# Mutating a nanobody against a DUF493 protein

The target was a DUF493 domain-containing protein, possibly just one domain of it. Its binding site combined a helix near the N-terminus, a patch of strands with an adjoining loop, and the C-terminal tail.

Target sequence: MTDKSDAFYKKLKSQLADTALWPTEYLYKFIIPADEDKVKEIHTIFNDMGAVINTKASSKGTYSSVSVNVKMKNPDAVIAKYKEVGEKIEGVISL

Starting nanobody: DVQLVESGGGLVQPGGSLRLSCAASGFFFDMYVMSWFRQAPGKEREFIGAISMIGDVTYYADSEKGRFTISRDNSKNTLYLQMNSLRPEDTAVYYCAALTGTIFDDVGEYAYWGQGTLVTVSS

Here is the predicted structure of the unmutated complex.
């Protein structure tokens, strides 16, 4: 799992650097189990960043889709937030 | 050209196992949540499970309850479904799909689909 994660983020960093000028608006999309505490945790993780956060429930209500639109300084900052969310929120899927 | 091609379907006896593959091309496979669906005769297409881009997080429909395992190999652009303890009610056409929306258990959130592979569970 660690090797897959490292390889994934290394590739993502390269793609982010190649496809945008930084700083830029970045759109995170997360899928989480339906749990108001997990949604609150996403708000905490992106606190004081001027983020616009929207939440939608899945058709069966067992999951929430959470979008975070926020200005990010550089690819390393983007990846650091992906890692922070994955560490703090059990069962999160990043899109 | 986006293509998803399922393979590995066939006839299997109850209690048996089968491993399906889904070969992807024409898009950045690594950057999509991938899912398996199935459609039994006369029924709606049914969500089986989804796997994260990295492959470290999976979700399964309750009906599968530990019998099915989804995995992916990003170096081979391939998605897998390992099915164990197969039952006649698992008979269906199995589809892989790439999530283009945000709700992974909703068929309407997927724009890229394979043509399907038939699995028949019968003695």
């Amino acid at each position: 799992m660690t090797d897959k994660s490292d390889a994934f983020y290394k590739k993502l960093k390269s793609q982010l650097a190649d496809t945008a000028l930084w700083p830029t608006e970045y759109l995170y999309k997360f899928i989480i189990p339906a749990d108001e505490d997990k949604v609150k945790e996403i708000h905490t993780i992106f606190n004081d960043m001027g983020a616009v956060i929207n939440t939608k429930a899945s058709s069966k209500g067992t999951y929430s889709s959470v979008s975070v639109n926020v200005k990010m300084k550089n690819p390393d900052a983007v990846i650091a937030k992906y890692k922070e969310v994955g560490e703090k929120i059990e069962g999160v899927i990043s899109l | 050209d986006v293509q998803l091609v399922e393979s590995g379907g066939g006839l299997v006896q109850p209690g048996g196992s089968l491993r399906l593959s889904c070969a992807a091309s024409g898009f950045f496979f690594d950057m999509y949540v991938m899912s398996w669906f199935r459609q039994a005769p006369g029924k709606e297409r049914e969500f089986i499970g989804a796997i994260s881009m990295i492959g470290d997080v999976t979700y399964y429909a309750d009906s599968e309850k530990g019998r099915f395992t989804i995995s992916r190999d990003n170096s081979k652009n391939t998605l897998y479904l390992q099915m164990n303890s197969l039952r006649p009610e698992d008979t269906a056409v199995y589809y892989c799909a790439a999530l283009t929306g945000t709700i992974f258990d909703d068929v309407g959130e997927y724009a890229y689909w394979g043509q399907g592979t038939l699995v028949t569970v019968s003695s």

All structures and effects here were computed, by predicting each complex and scoring its interface, rather than measured. Numbering is sequential along each chain, not by an antibody scheme. Every mutation was in the nanobody, and each variant was built on and compared with the baseline, the best design so far.

## M53Q

M53Q, in CDR2, was predicted to be strongly beneficial and became the baseline. Methionine had rested against target F8, S94 and L95. Glutamine kept the F8 contact and hydrogen-bonded to the S94 backbone, suggesting that the tail favored a polar partner here.

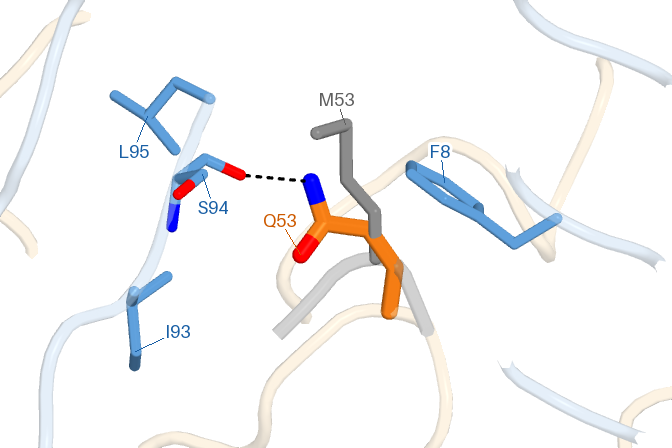
M53Q beside target F8, S94 and L95, with the old side chain gray, the new one orange and target residues blue. The close-ups each come from a single predicted structure, whose polar contacts are dashed; the description keeps to bonds found in a majority of the models.

## Y59R, I103L and D105Y

Y59R, I103L and D105Y together scored far below the baseline. The variant had no reliable pose. Binder Y59 had lain against target P33, Y63, G91 and I93, a largely nonpolar patch that may have suited arginine poorly, though the CDR3 mutations could also have contributed.

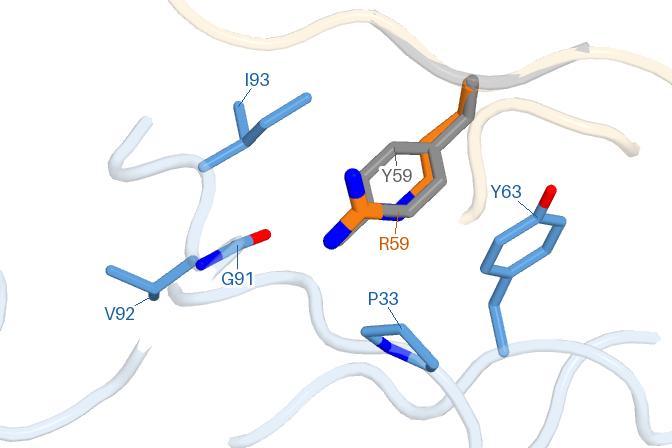
Y59R overlaid on the baseline pose, near target P33, Y63 and I93.

## S52L, V57L and Y59H

The CDR2 combination S52L, V57L and Y59H was predicted to be strongly deleterious. All three original residues had touched target I93. Two larger side chains may have crowded that spot, but the new complex was too uncertain to tell.

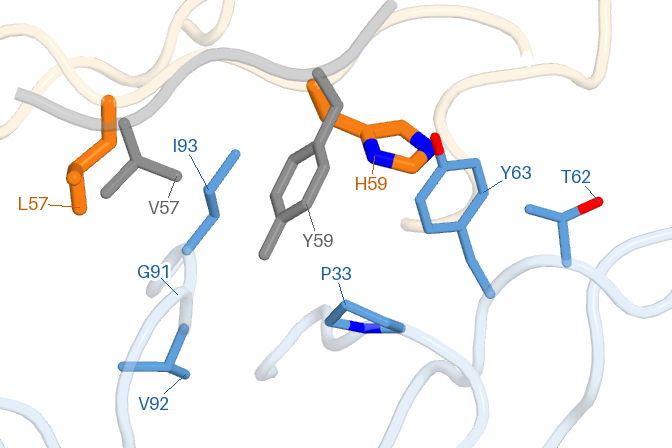
Y59H and V57L overlaid on the baseline pose, near target P33, G91 and I93.

## F104Y, D106H and E109D

In CDR3, F104Y, D106H and E109D made predicted binding much weaker. No dependable pose emerged. Binder F104 had nestled against target I31, Y63 and I93, where an added hydroxyl might have been costly to bury. Shortening binder E109 also put its salt bridge to target K56 at risk.

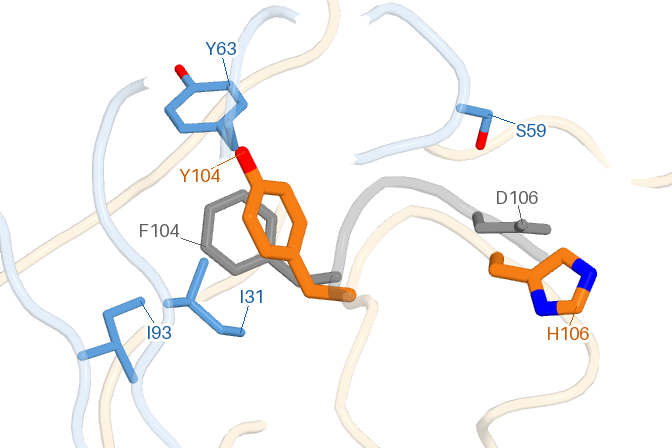
F104Y and D106H with target I31, S59, Y63 and I93.

## D30T, M31F and G101S

The variant carrying D30T, M31F and G101S was far inferior by the score. In CDR1, threonine lost the salt bridge to target K11, while phenylalanine traded target L12 for Q15. Binder position 101 still only grazed target L95. The missing charge pair was a plausible cause.

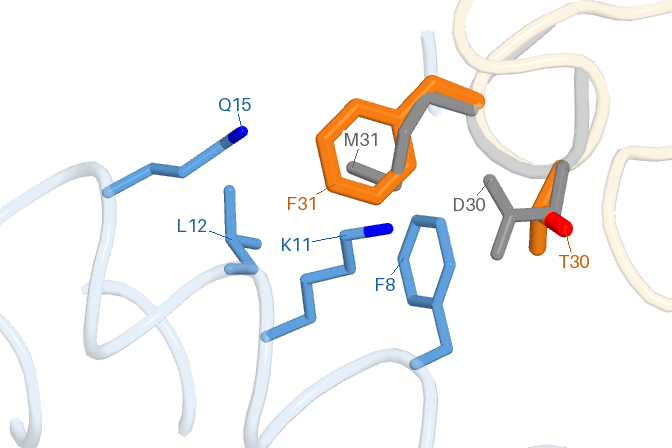
M31F and D30T with target F8, K11, L12 and Q15.

## D106N

D106N scored below the baseline. Both side chains merely brushed target S59, so local contacts did not explain the drop. Removing the charge may have acted indirectly, since contacts elsewhere disappeared, including that between binder F104 and target I93.

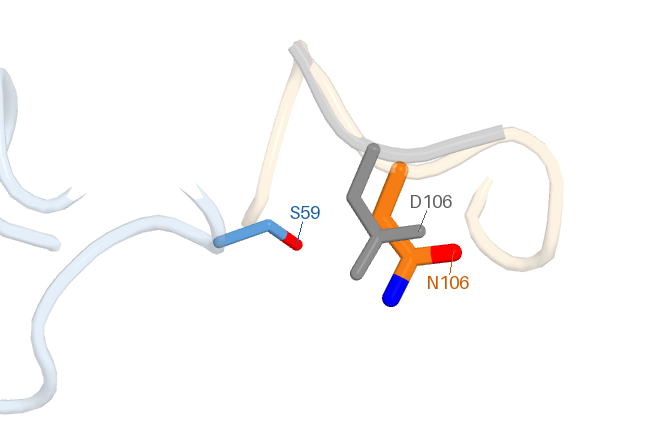
D106N beside target S59.

## D30L, S52A and F104T

With D30L, S52A and F104T, predicted binding was much weaker. The nanobody could not be placed confidently. It had given up the acid facing target K11, a hydroxyl near target I93 and the ring against target I31 and Y63, any of which could have mattered.

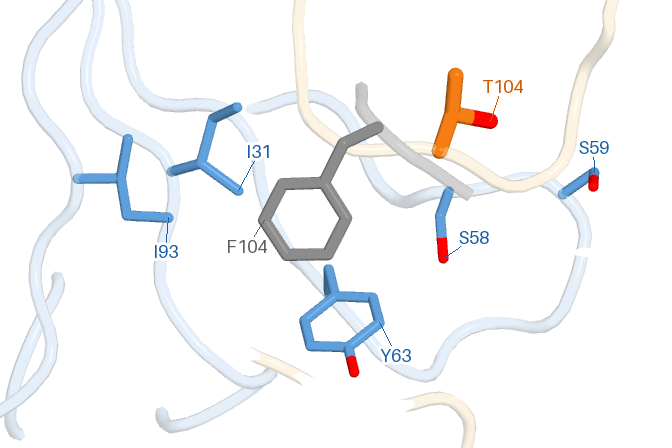
F104T overlaid on the baseline pose, near target I31, Y63 and I93.

## V57L, G101R and I103Y

V57L, G101R and I103Y scored far below the baseline. Leucine added contact with target V92 and arginine hydrogen-bonded to the target L27 backbone, but tyrosine lost isoleucine's contacts with target S58 and S65. The pose shifted and neighboring CDR3 contacts vanished, suggesting that the extra bulk fitted poorly.

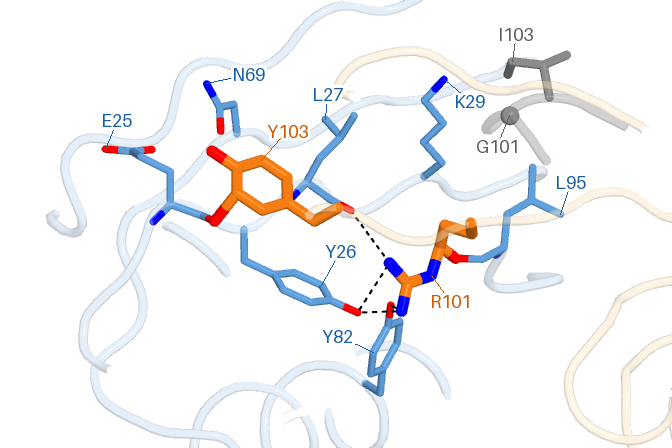
I103Y and G101R near target L27, K29 and L95, with the baseline overlaid on the variant's pose.

## Q53R, T102G and E109D

Q53R, T102G and E109D were jointly predicted to be beneficial, and all were carried forward. Arginine kept glutamine's contacts, added a further hydrogen bond to target S94 and leaned on target L95. Glycine preserved a backbone hydrogen bond to target S65, although both CDR3 mutations gave up links to target K56. Arginine's long stem and hydrogen-donating tip may have outweighed those losses.

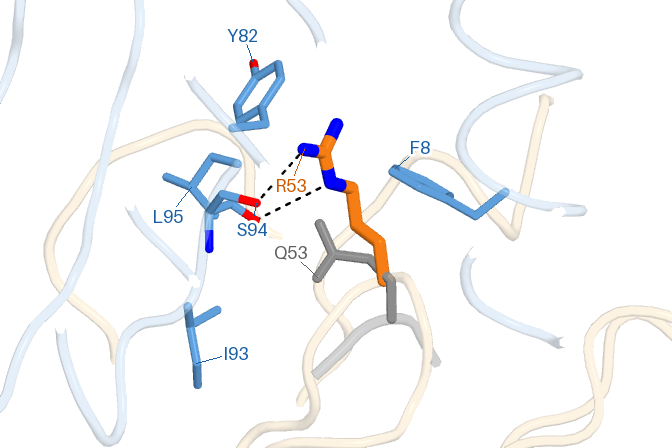
Q53R with target F8, Y82, S94 and L95.

## G102T, I103G and F104V

The variant with G102T, I103G and F104V was superior by the score and became the baseline. The restored threonine touched target S65 and L95, glycine let go of target Y63, and valine retained target I31 and Y63 but not I93. Binder Y59 gained contacts with target I31 and P33, including a hydrogen bond to the I31 backbone. Smaller residues at 103 and 104 perhaps let CDR2 settle closer.

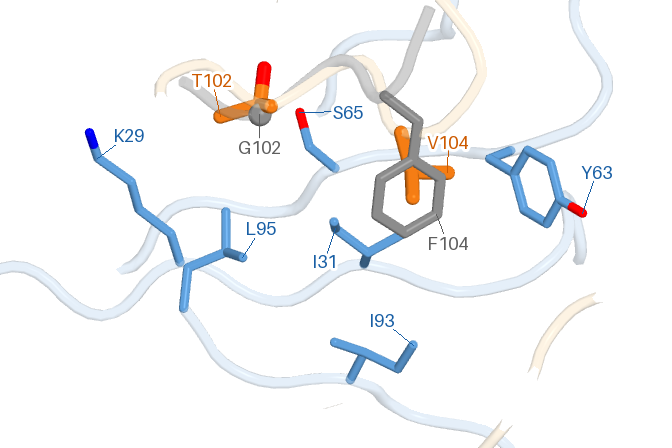
G102T and F104V with target I31, Y63, S65 and L95.

## M31D, R53E and T102A

M31D, R53E and T102A were predicted to be strongly deleterious. Without a trustworthy pose, only the old contacts offered clues. Binder M31 had covered target F8 and L12, unpromising neighbors for an acid, and glutamate could not donate arginine's hydrogen bonds to the tail.

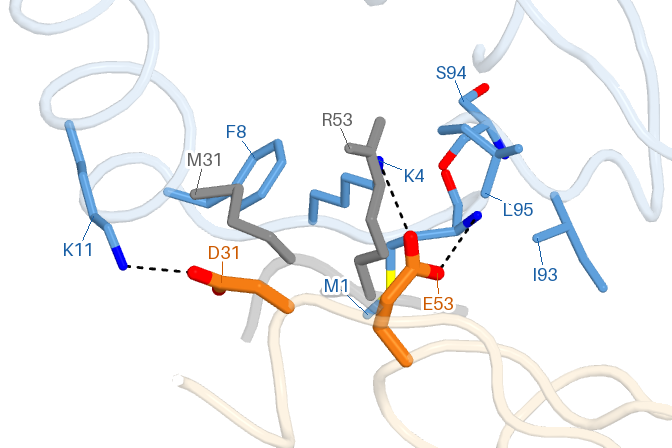
R53E and M31D with target F8, K11, S94 and L95.

## M31Q, I54Y and Y59F

Combining M31Q, I54Y and Y59F gave a score far below the baseline. The binding geometry was uncertain. Binder M31 and I54 had formed a nonpolar cover over the target helix, which added polarity or bulk may have disturbed. Phenylalanine also lacked the hydroxyl that probably linked binder Y59 to the target backbone.

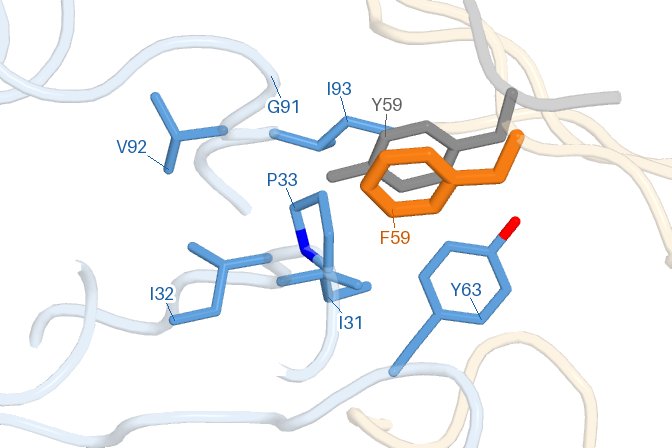
Y59F with target I31, P33, Y63 and G91.

## F28W, S52N and R53S

F28W, S52N and R53S left predicted binding much weaker. No convincing pose was found. Binder F28 had only skimmed the helix, and S52 had touched target I93. Serine at 53 was probably too short to span target F8 and the tail, though its effect was not isolated.

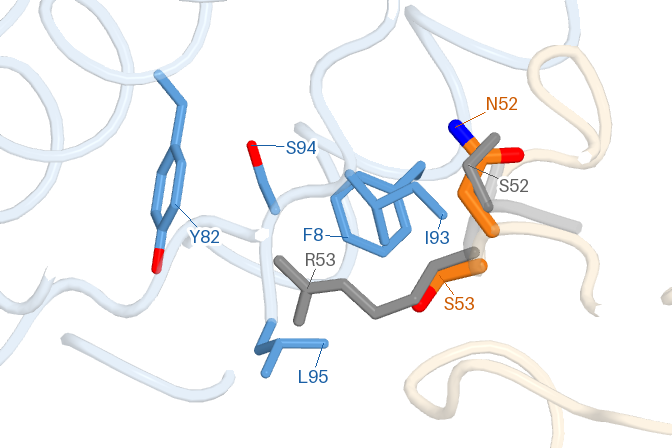
R53S and S52N with target F8, I93, S94 and L95.

## M31D, S52N and R53K

The M31D, S52N and R53K variant was far inferior by the score. Aspartate lost methionine's hold on the target helix, while asparagine stayed against target I93. Lysine still reached target F8 and L95 but made no hydrogen bonds to S94, hinting that positive charge alone did not replace arginine.

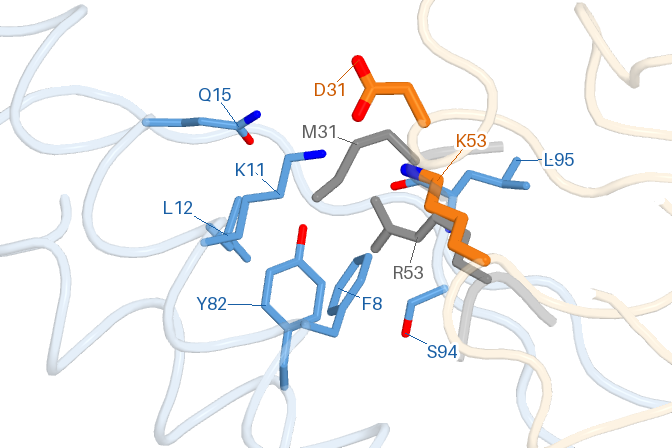
R53K and M31D with target F8, L12, S94 and L95.

## I54Q, G103W and D106K

I54Q, G103W and D106K were predicted to be strongly deleterious. The nanobody adopted a different pose, in which glutamine kept target F8 but lost K4, S5 and Y9. Lysine lost the hydrogen bonds that binder D106 made to target S59 in this baseline. Tryptophan found a broad patch including target K56 and S65, apparently without compensating.

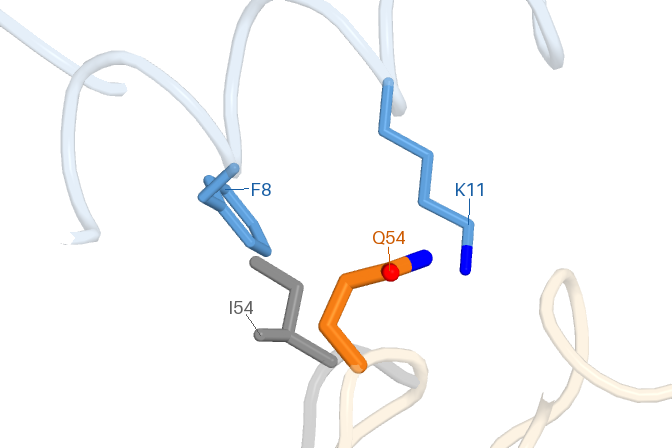
I54Q near target F8 and K11, with the baseline overlaid on the variant's pose.

## D30S

D30S scored far below the baseline. The salt bridge to target K11 disappeared, and serine touched target Q15 in a different pose. This single mutation suggested that the charge pair helped orient the nanobody, consistent with both earlier variants that replaced binder D30.

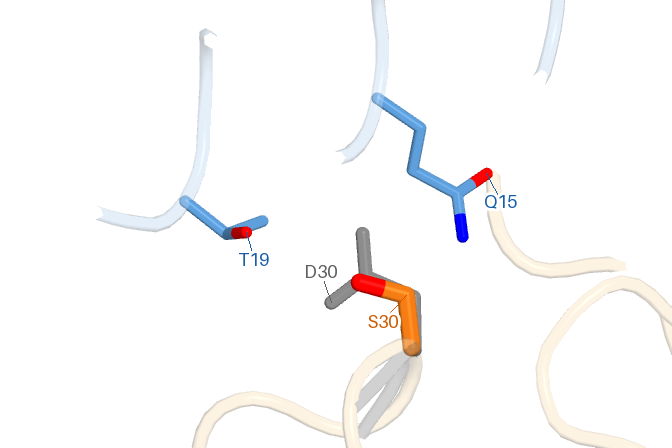
D30S near target Q15 and T19, with the baseline overlaid on the variant's pose.

## M53R, I103G, F104V and E109D together

The best design differed from the start by M53R, I103G, F104V and E109D. It scored far above the starting nanobody and had a confidently predicted interface.

Final nanobody: DVQLVESGGGLVQPGGSLRLSCAASGFFFDMYVMSWFRQAPGKEREFIGAISRIGDVTYYADSEKGRFTISRDNSKNTLYLQMNSLRPEDTAVYYCAALTGTGVDDVGDYAYWGQGTLVTVSS

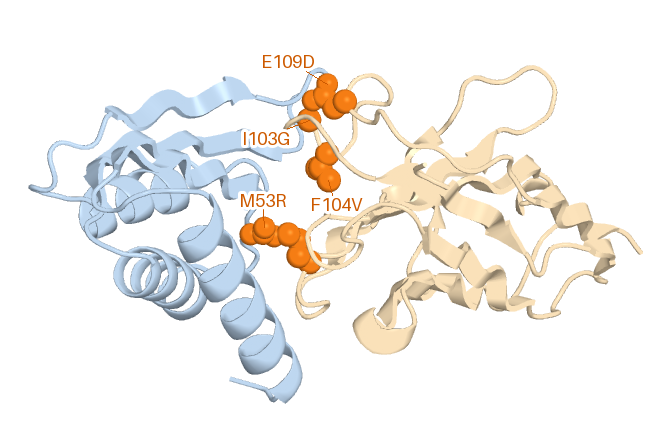
The final complex, with the target pale blue, the binder pale orange and side chains that differ from the start as orange spheres.

## What this target wants from a binder

Along the target helix, the predictions favored an acid at binder position 30, paired with target K11, and nonpolar residues at 31 and 54 around target F8. At binder position 53, they favored a long hydrogen-bond donor that reached target S94, either glutamine or arginine. Positions 30 and 53 had the firmest support, since single mutations at each had large effects.

Over the strands and tail, the preferred binder kept compact S52 and V57 beside Y59, whose side chain could both pack and hydrogen-bond. Its CDR3 combined small T102, G103 and V104 with D105 and D106, which hydrogen-bonded to target S58 and S59.

The predictions argued against removing the acids at binder positions 30 and 106. More tentatively, because these mutations came in groups, they disfavored polar residues at 31 or 54, an acidic or short residue at 53, replacing Y59, and large aromatics at 103.